The target is an FHA domain-containing protein from a Verrucomicrobiales bacterium, and the sequence here may be just one domain of it. The site spans several beta strands and nearby loops, mixing hydrophobic side chains with charged and polar ones.

Target sequence: MFFLCIYKGKERMIEVERRQIIIGRPSSSLGHPDLNLQPDKNVSRRHARIFLKDGCYWIEDLGSRLGVLVNGLRVKDPRRVTFGDRILIGRTEVRMVSTELQK

The binder is a nanobody, a single antibody domain whose framework carries three variable loops, CDR1 to CDR3.

Starting sequence: QVQLQESGGGLVQAGGSLRLSCAASGRTSSIFKMGWFRQAPGKEREFVAAISWSGGSTNYADSVKGRFTISRDNAKNTVYLQMNSLKPEDTAVYYCAALALRPNGREYQYWGQGTQVTVSS

This is the structural model for those sequences.
């Protein structure tokens, strides 16, 4: 899975090879998330997760302070996400980029 | 401190072929994977293909499977993208990228300047 992360105009392309992806920022007690959104201090340590279920990707807010927005709408319960959806976590925009990697 | 230099882009008719090259220089020992991304005007950058620096494992986007082949020449620190059966929707700027490991994931930290591929109908 590839993630494009945009924070204060800077783009990063991150590859994560997990079925469940914890999004957040690191802490001494919880370690590093699978998708680390430092330096965005508006991101909770365990902010959200993206997971594969029934052939679709889903996003869930993990009790974050600022919540999760998908295309401007707050995520209350786990919902489907796909390529092209704009996910806002803290002040970072996150987009899924291709899940079609083979091996 | 890795530099990537792409070459091989150009104009080609639909159904034609092109071969892109990406030469890596500098401290290449930090590279674990190299690949290609592309971006058409007004569209999001998308993954095309990648190859592991050791072991040679390859990955492709579904949209290019069977038409594109990524390969490498370790002696030249170079990866190649052979693009066959080109379609107008393959028109984009193609970027070479190199993956370095980071504590928080695998980041494509090094990027080439891009090479234009234009497929006419």
């Amino acid at each position: 899975m590839f993630f494009l992360c945009i924070y204060k105009g800077k783009e990063r392309m991150i590859e994560v090879e997990r079925r469940q992806i914890i999004i957040g920022r690191p802490s001494s007690s919880l370690g590093h998330p699978d998708l680390n959104l430092q330096p965005d201090k508006n991101v909770s340590r365990r902010h959200a997760r993206i997971f594969l279920k029934d052939g679709c990707y889903w996003i869930e807010d993990l009790g974050s302070r600022l919540g999760v927005l998908v295309n401007g709408l707050r995520v209350k319960d786990p919902r489907r996400v796909t390529f092209g959806d704009r996910i806002l976590i803290g002040r970072t925009e996150v987009r899924m980029v291709s899940t079609e990697l083979q091996k | 401190q890795v530099q990537l230099q792409e070459s091989g882009g150009g104009l080609v008719q639909a159904g034609g072929s092109l071969r892109l090259s990406c030469a890596a220089s500098g401290r290449t020992s930090s590279i674990f994977k190299m690949g290609w991304f592309r971006q058409a005007p007004g569209k999001e950058r998308e993954f095309v293909a990648a190859i592991s620096w050791s072991g040679g494992s390859t990955n492709y986007a579904d949209s290019v499977k069977g038409r594109f082949t990524i390969s490498r020449d370790n002696a030249k620190n170079t990866v190649y993208l052979q693009m066959n059966s080109l379609k107008p929707e393959d028109t984009a700027v193609y970027y070479c990228a190199a993956l370095a490991l980071r504590p928080n994931g695998r980041e494509y930290q090094y990027w080439g300047q891009g090479t234009q591929v234009t497929v006419s109908s």

Residues are numbered sequentially along each chain, without an antibody numbering scheme. Every structure and every effect on binding here is computed, and none is measured. Each variant is made from and compared with the template, the best design so far, and replaces it only by coming out ahead.

What happens when we mutate the binder's Gly105 to Asn? This CDR3 glycine has no stable contact with the target.

Prediction: A large gain, and the variant becomes the template. Asn105 rests against the target's Ile14 and Asn36 and hydrogen-bonds to the backbone of Asn36. Next door, the binder's Asn104 gains a hydrogen bond to the target's His32. The new side chain probably fills an empty spot, tying CDR3 to both a strand and a loop of the target.

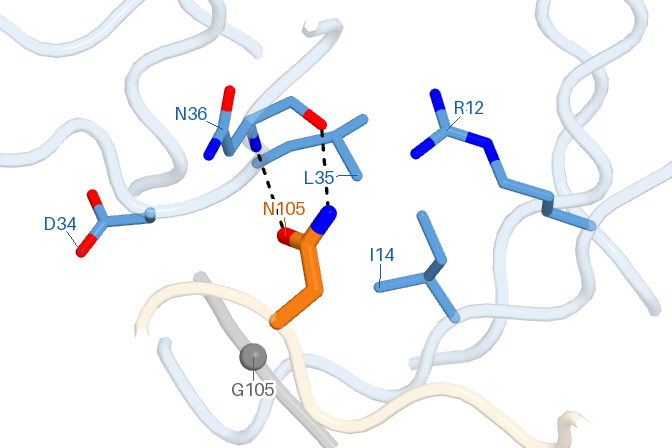
Gly105 to Asn near the target's Ile14 and Asn36, with the old residue in gray, the new one in orange and target residues in blue. Here and below, any dashes link polar atoms that lie close in one sampled model; a bond that most other predictions lack is treated as absent in the text.

How does Tyr108 to Asp fare? This CDR3 tyrosine lies against the target's Phe2 and Met13, pairs its backbone with that of Met13, and hydrogen-bonds to Glu15.

Prediction: The modelled interaction gets much weaker, and the binder can no longer be placed reliably. Aspartate is likely too small and polar to cover the hydrophobic patch, and it would bring a negative charge near the target's Glu15.

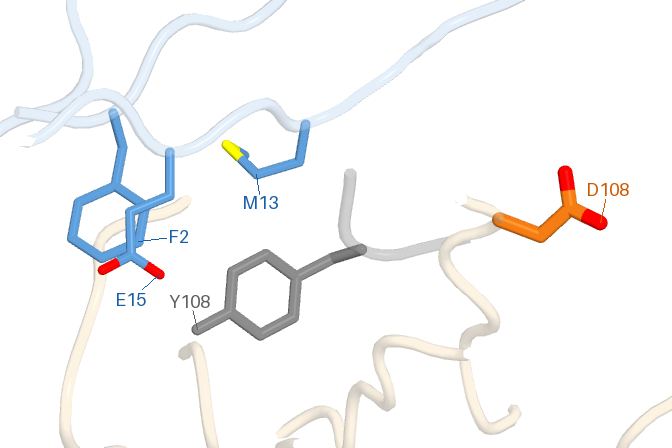
Tyr108 to Asp, laid onto the template's pose, with the target's Phe2, Met13 and Glu15.

What about Asn104 to His? In the template, this CDR3 asparagine hydrogen-bonds to the target's His32 and touches Asn36.

Prediction: The mutation is neutral and is not kept. Histidine preserves both contacts and also leans against His32. One polar side chain seems able to stand in for another beside this target loop.

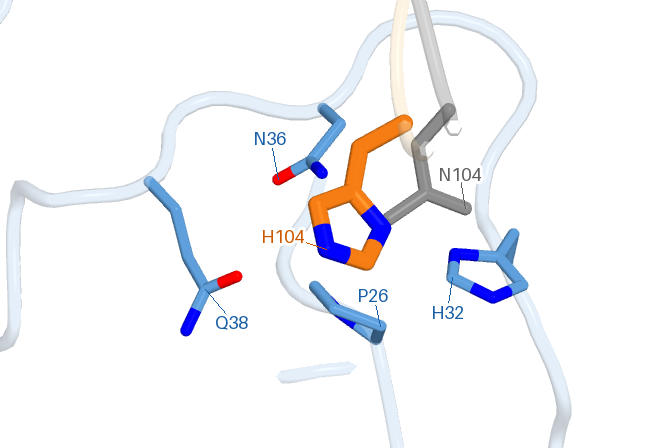
Asn104 to His beside the target's His32 and Asn36.

What does Arg106 to Tyr do? This CDR3 arginine lies against the target's Glu15, joined to it by a salt bridge and a hydrogen bond between their backbones.

Prediction: Computed affinity decreases sharply, with no dependable pose to inspect. Tyrosine could in principle make the same backbone bond, so the likelier cause is the missing positive charge beside an acidic part of the target.

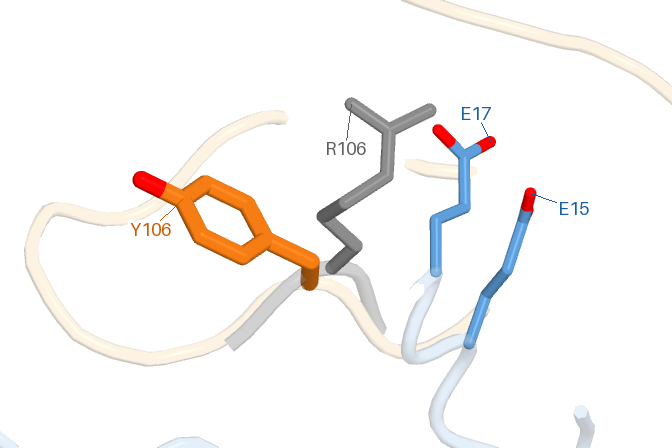
Arg106 to Tyr, laid onto the template's pose, with the target's Glu15 and Glu17.

Where does Tyr108 to Leu land? The binder's tyrosine covers the target's Phe2 and Met13, with hydrogen bonds to Glu15 and the Met13 backbone.

Prediction: It comes out far behind, and the binder's position becomes uncertain. Hydrophobic character alone is apparently not enough, perhaps because a branched leucine cannot match the reach and flat face of a ring.

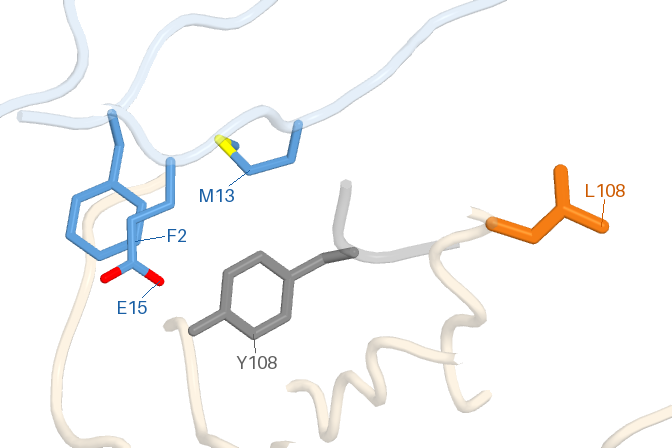
Tyr108 to Leu, laid onto the template's pose, with the target's Phe2, Met13 and Glu15.

And Asn104 to Ser? This shortens the CDR3 side chain that meets the target's His32 and Asn36.

Prediction: The variant is about level with the template, which stays. Serine still touches Asn36 but lacks the hydrogen bond to His32, suggesting that this particular bond contributes little.

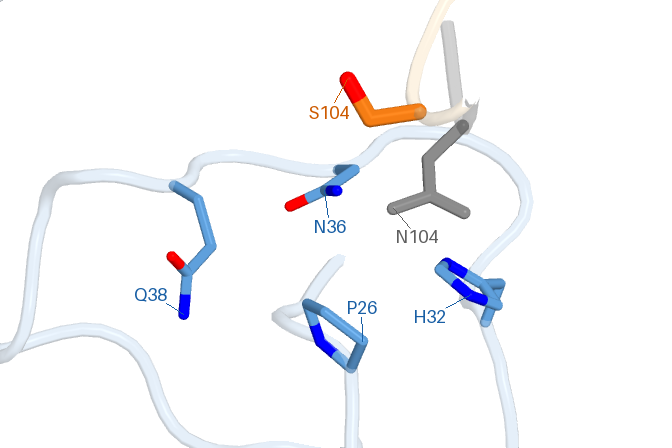
Asn104 to Ser beside the target's His32 and Asn36.

What follows from Glu107 to Asn? This CDR3 glutamate sits against the target's Arg12 and Ile14.

Prediction: The mutation is strongly deleterious, and no trustworthy arrangement of the complex emerges. Glutamate plausibly offers both the length to lie along Ile14 and a charge that complements Arg12, whereas asparagine is shorter and neutral.

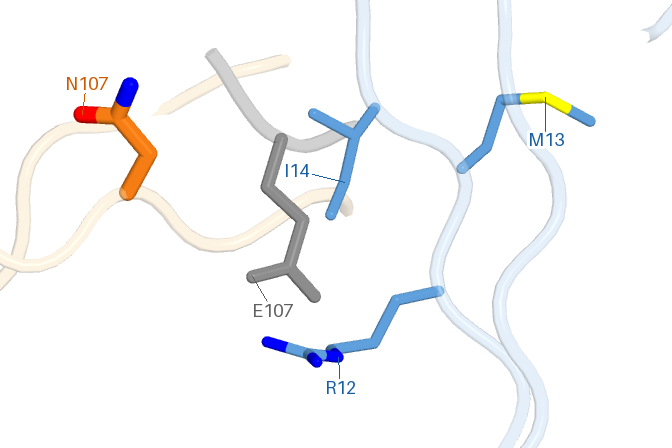
Glu107 to Asn, laid onto the template's pose, with the target's Arg12, Met13 and Ile14.

How does Tyr108 to Asn compare? A neutral amide replaces the binder's tyrosine where it meets the target's Phe2 and Met13 and hydrogen-bonds to Glu15.

Prediction: A large loss, leaving the binding geometry unresolved. Asparagine can form hydrogen bonds and adds no negative charge, so the result points to the missing ring, as with aspartate and leucine.

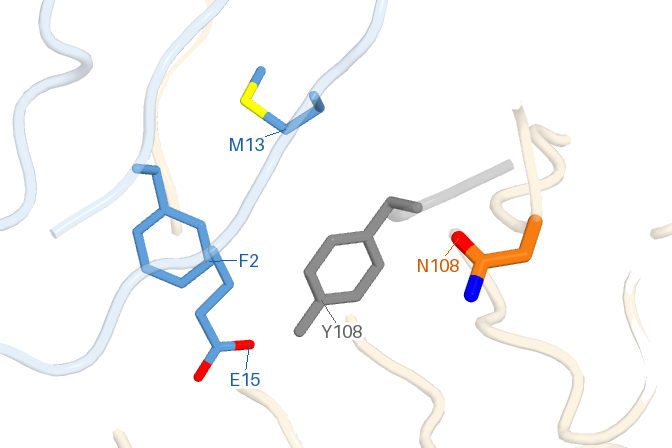
Tyr108 to Asn, laid onto the template's pose, with the target's Phe2, Met13 and Glu15.

What if we change Asn105 to Ser? This CDR3 asparagine touches the target's Ile14 and Asn36 and hydrogen-bonds to the latter's backbone.

Prediction: The modelled interaction becomes far weaker. Serine makes no lasting contact, and two other contacts vanish: the binder's Leu99 with the target's Glu15, and the binder's Asn104 with the target's Asn36. Serine is probably too short to anchor the loop here.

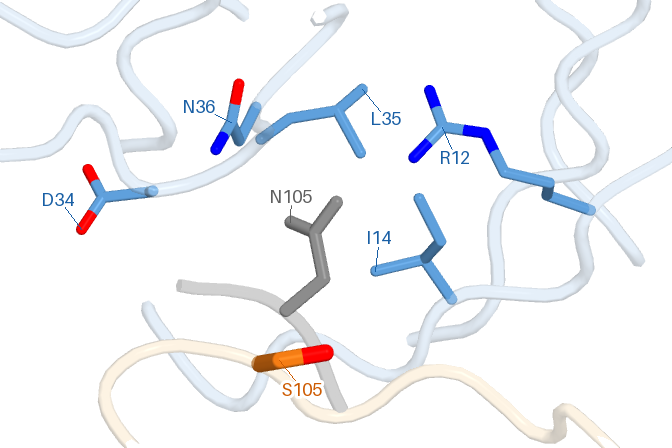
Asn105 to Ser near the target's Ile14 and Asn36.

What is the effect of Arg106 to Ser? The binder's arginine holds the target's Glu15 through both its backbone and its charged side chain.

Prediction: The variant falls far behind and has no well-defined pose. With both a large and a small neutral replacement faring badly, arginine's charge and reach look important.

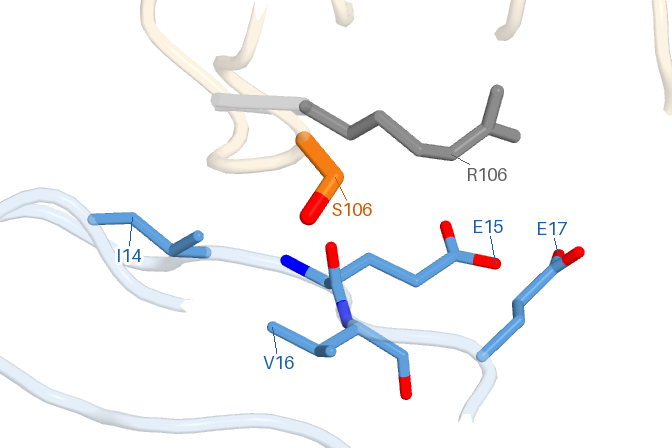
Arg106 to Ser, laid onto the template's pose, with the target's Ile14 through Glu17.

Over in CDR1, what does Lys33 to Asn do? The lysine forms salt bridges with the target's Glu15 and Glu17.

Prediction: Expected affinity decreases. Asn33 has no consistent partner, and the target's Glu15 also loses its contact with the binder's Leu99 and its hydrogen bond to Tyr108. A new contact between framework Glu46 and the target's Ser98 does not compensate. The lysine likely helps organize the binder around the acidic pair.

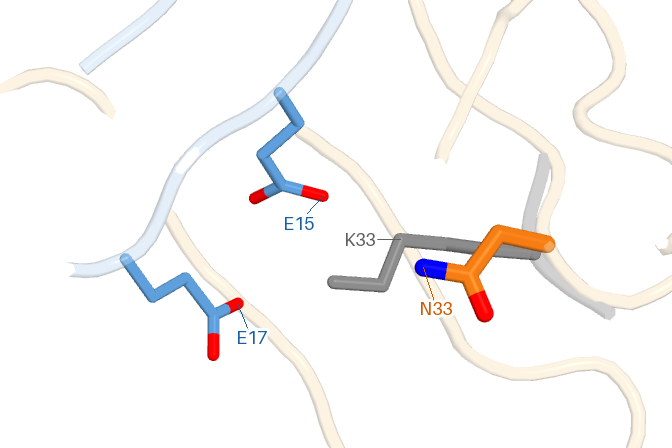
Lys33 to Asn with the target's Glu15 and Glu17.

What about Tyr108 to Phe? This removes the hydroxyl from the CDR3 residue that covers the target's Phe2 and Met13 and hydrogen-bonds to Glu15.

Prediction: The mutation is beneficial, and Phe108 joins Asn105 in the template. The hydrophobic contacts and the backbone bond to Met13 remain, while the bond to Glu15 goes. Framework Glu44 also gains a backbone hydrogen bond to the target's Gln102. The ring appears to be what counts, and a less polar one may suit this patch better.

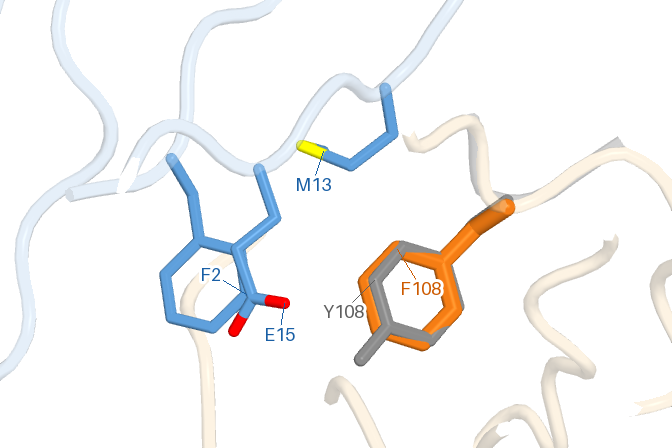
Tyr108 to Phe with the target's Phe2, Met13 and Glu15.

How does the design respond to Leu99 to Gly? This leucine, early in CDR3, touches the target's Glu15.

Prediction: Modelled affinity decreases greatly, and where the binder sits becomes unclear. The contact with Glu15 hardly explains so large an effect. Leucine may also brace CDR3 in a way that flexible glycine cannot.

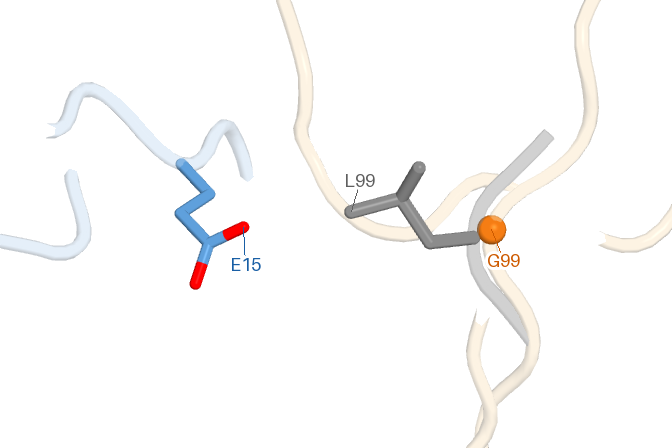
Leu99 to Gly, laid onto the template's pose, with the target's Glu15.

And Pro103 to Gly? This CDR3 proline makes no persistent contact with the target.

Prediction: The variant comes out ahead, so Gly103 enters the template. Glycine stays clear of the target too, but the binder's Glu107 gains a salt bridge to the target's Arg12. Less favorably, the binder's Arg102 now approaches that same positive residue, and framework Lys43, Glu44 and Phe47 lose hydrogen bonds with the target's Gln102 or Ser98. Removing a rigid proline may let the loop settle better, though these mixed changes leave the cause open.

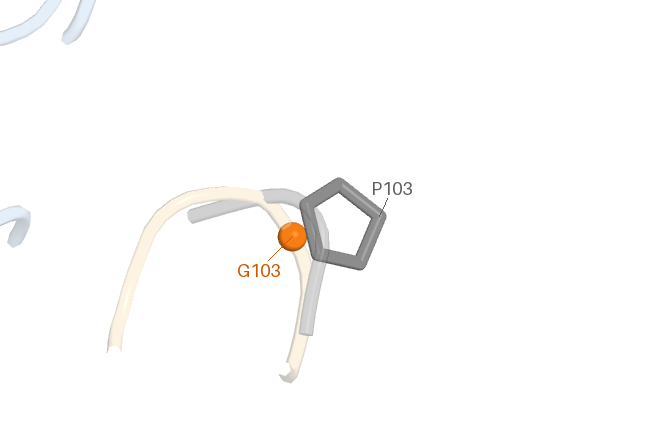
Pro103 to Gly, with no target residue close enough to be drawn.

What does Asn104 to His do on this template? The binder's asparagine now touches the target's His32 and Asn36, hydrogen-bonding to Asn36 and the backbone of Pro33.

Prediction: Computed affinity is essentially unchanged, and Asn104 stays. Histidine's contacts narrow to His32, including a hydrogen bond. Meanwhile the binder's Gly103 backbone bonds to the target's Asn36, and the binder's Asn59 meets the target's Leu101. The gains and losses seem to cancel.

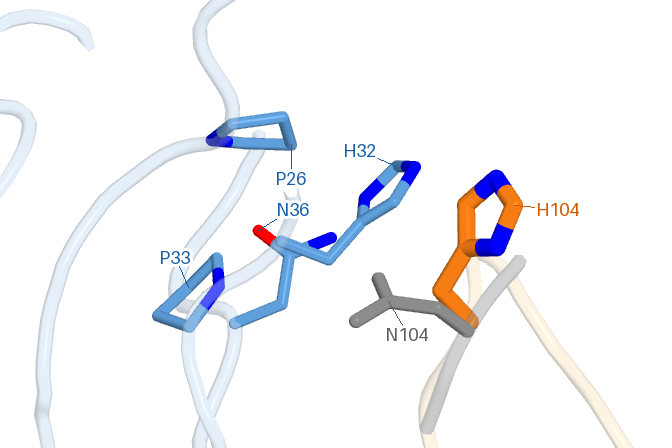
Asn104 to His beside the target's His32, Pro33 and Asn36.

How does Glu107 to Trp fare? The binder's glutamate lies against the target's Arg12 and Ile14, now with a salt bridge to Arg12.

Prediction: A heavy loss, without a convincing placement for the binder. Tryptophan cannot form the salt bridge and may be too bulky. Together with the asparagine variant, this suggests a preference for an acidic side chain of moderate size.

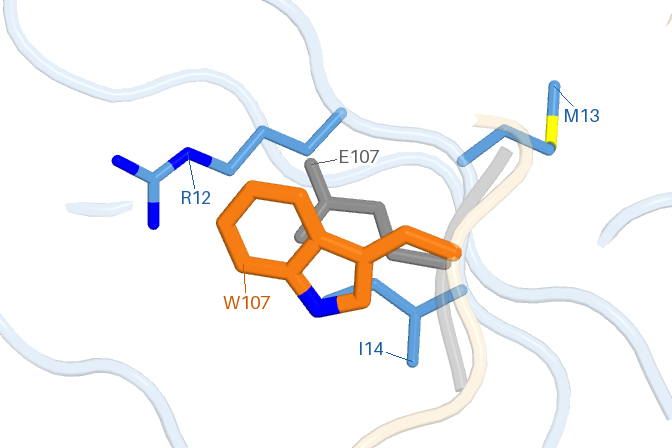
Glu107 to Trp with the target's Arg12, Met13 and Ile14.

What comes of Leu99 to Asp? This puts a charge on the CDR3 residue that touches the target's Glu15.

Prediction: The modelled interaction gets much weaker, and the pose shifts. Asp99 has no regular contact, and the binder's Lys33 loses its salt bridge to Glu15. New framework contacts appear, including a salt bridge from Arg45 to the target's Glu11. Repulsion from Glu15 probably adds to the loss of leucine's bulk, which the glycine variant also lacks.

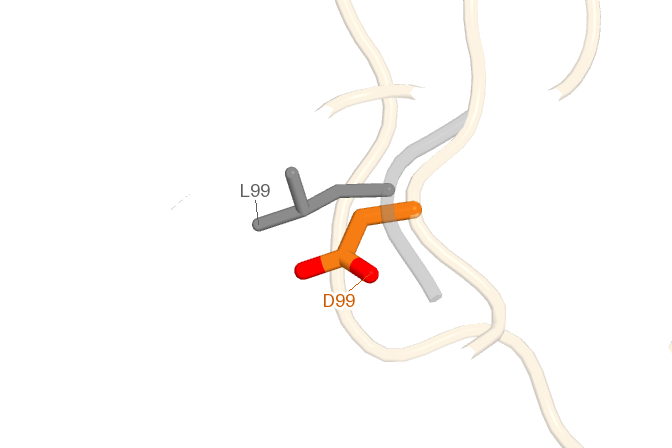
Leu99 to Asp, with the old binder laid onto the new pose and no target residue close enough to be drawn.

What happens with Asn104 to Ala? The binder's asparagine touches the target's His32 and Asn36 and hydrogen-bonds to Asn36 and the Pro33 backbone.

Prediction: The mutation is deleterious and is not kept. Alanine retains only the contact with His32, and framework Asp62 stops touching the target's Glu100. Since histidine is tolerated, as is serine on an earlier template, polarity may matter more here than exact shape.

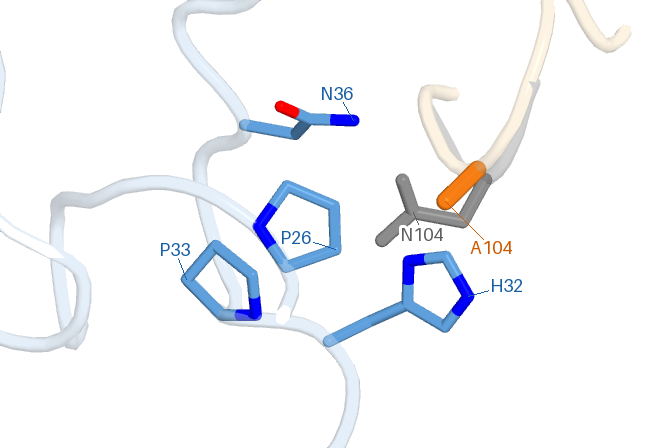
Asn104 to Ala beside the target's His32, Pro33 and Asn36.

The best design overall carries Gly105 to Asn, Tyr108 to Phe and Pro103 to Gly, all in CDR3. It comes out far ahead of the start in the prediction, and its interface is modelled with confidence.

Final sequence: QVQLQESGGGLVQAGGSLRLSCAASGRTSSIFKMGWFRQAPGKEREFVAAISWSGGSTNYADSVKGRFTISRDNAKNTVYLQMNSLKPEDTAVYYCAALALRGNNREFQYWGQGTQVTVSS

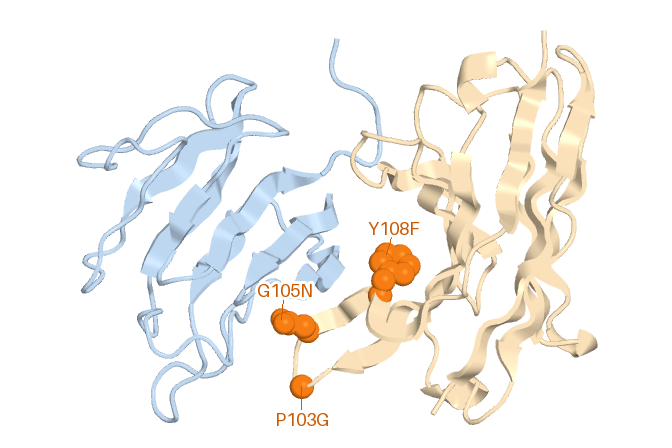
The whole final complex, with the target in pale blue, the binder in pale orange and side chains that differ from the start as orange spheres.

So what does this target want from a binder? The predictions favor a CDR3 that runs along the target strand from Arg12 to Glu15, with binder positions 106 and 108 pairing backbones with the target's Glu15 and Met13. Each side chain in this stretch matches its surroundings. Asparagine at 105 reaches the target's Ile14 and Asn36, arginine at 106 meets Glu15, and glutamate at 107 meets Arg12. An aromatic ring at 108, preferably phenylalanine, covers Phe2 and Met13.

Around that core, the predictions favor a positive binder residue at 33 facing the target's Glu15 and Glu17, leucine's hydrophobic bulk at 99, glycine over proline at 103, and a polar residue at 104. Framework Phe37 and Phe47 add hydrophobic contact with the target's Phe2, while Glu44 and Lys65 form salt bridges with its Arg95 and Glu100, though no variant tests their worth.

The predictions argue against neutralizing binder positions 33, 106 or 107, removing the ring at 108, shortening 105, trimming 104 to alanine, or putting glycine or an acid at 99.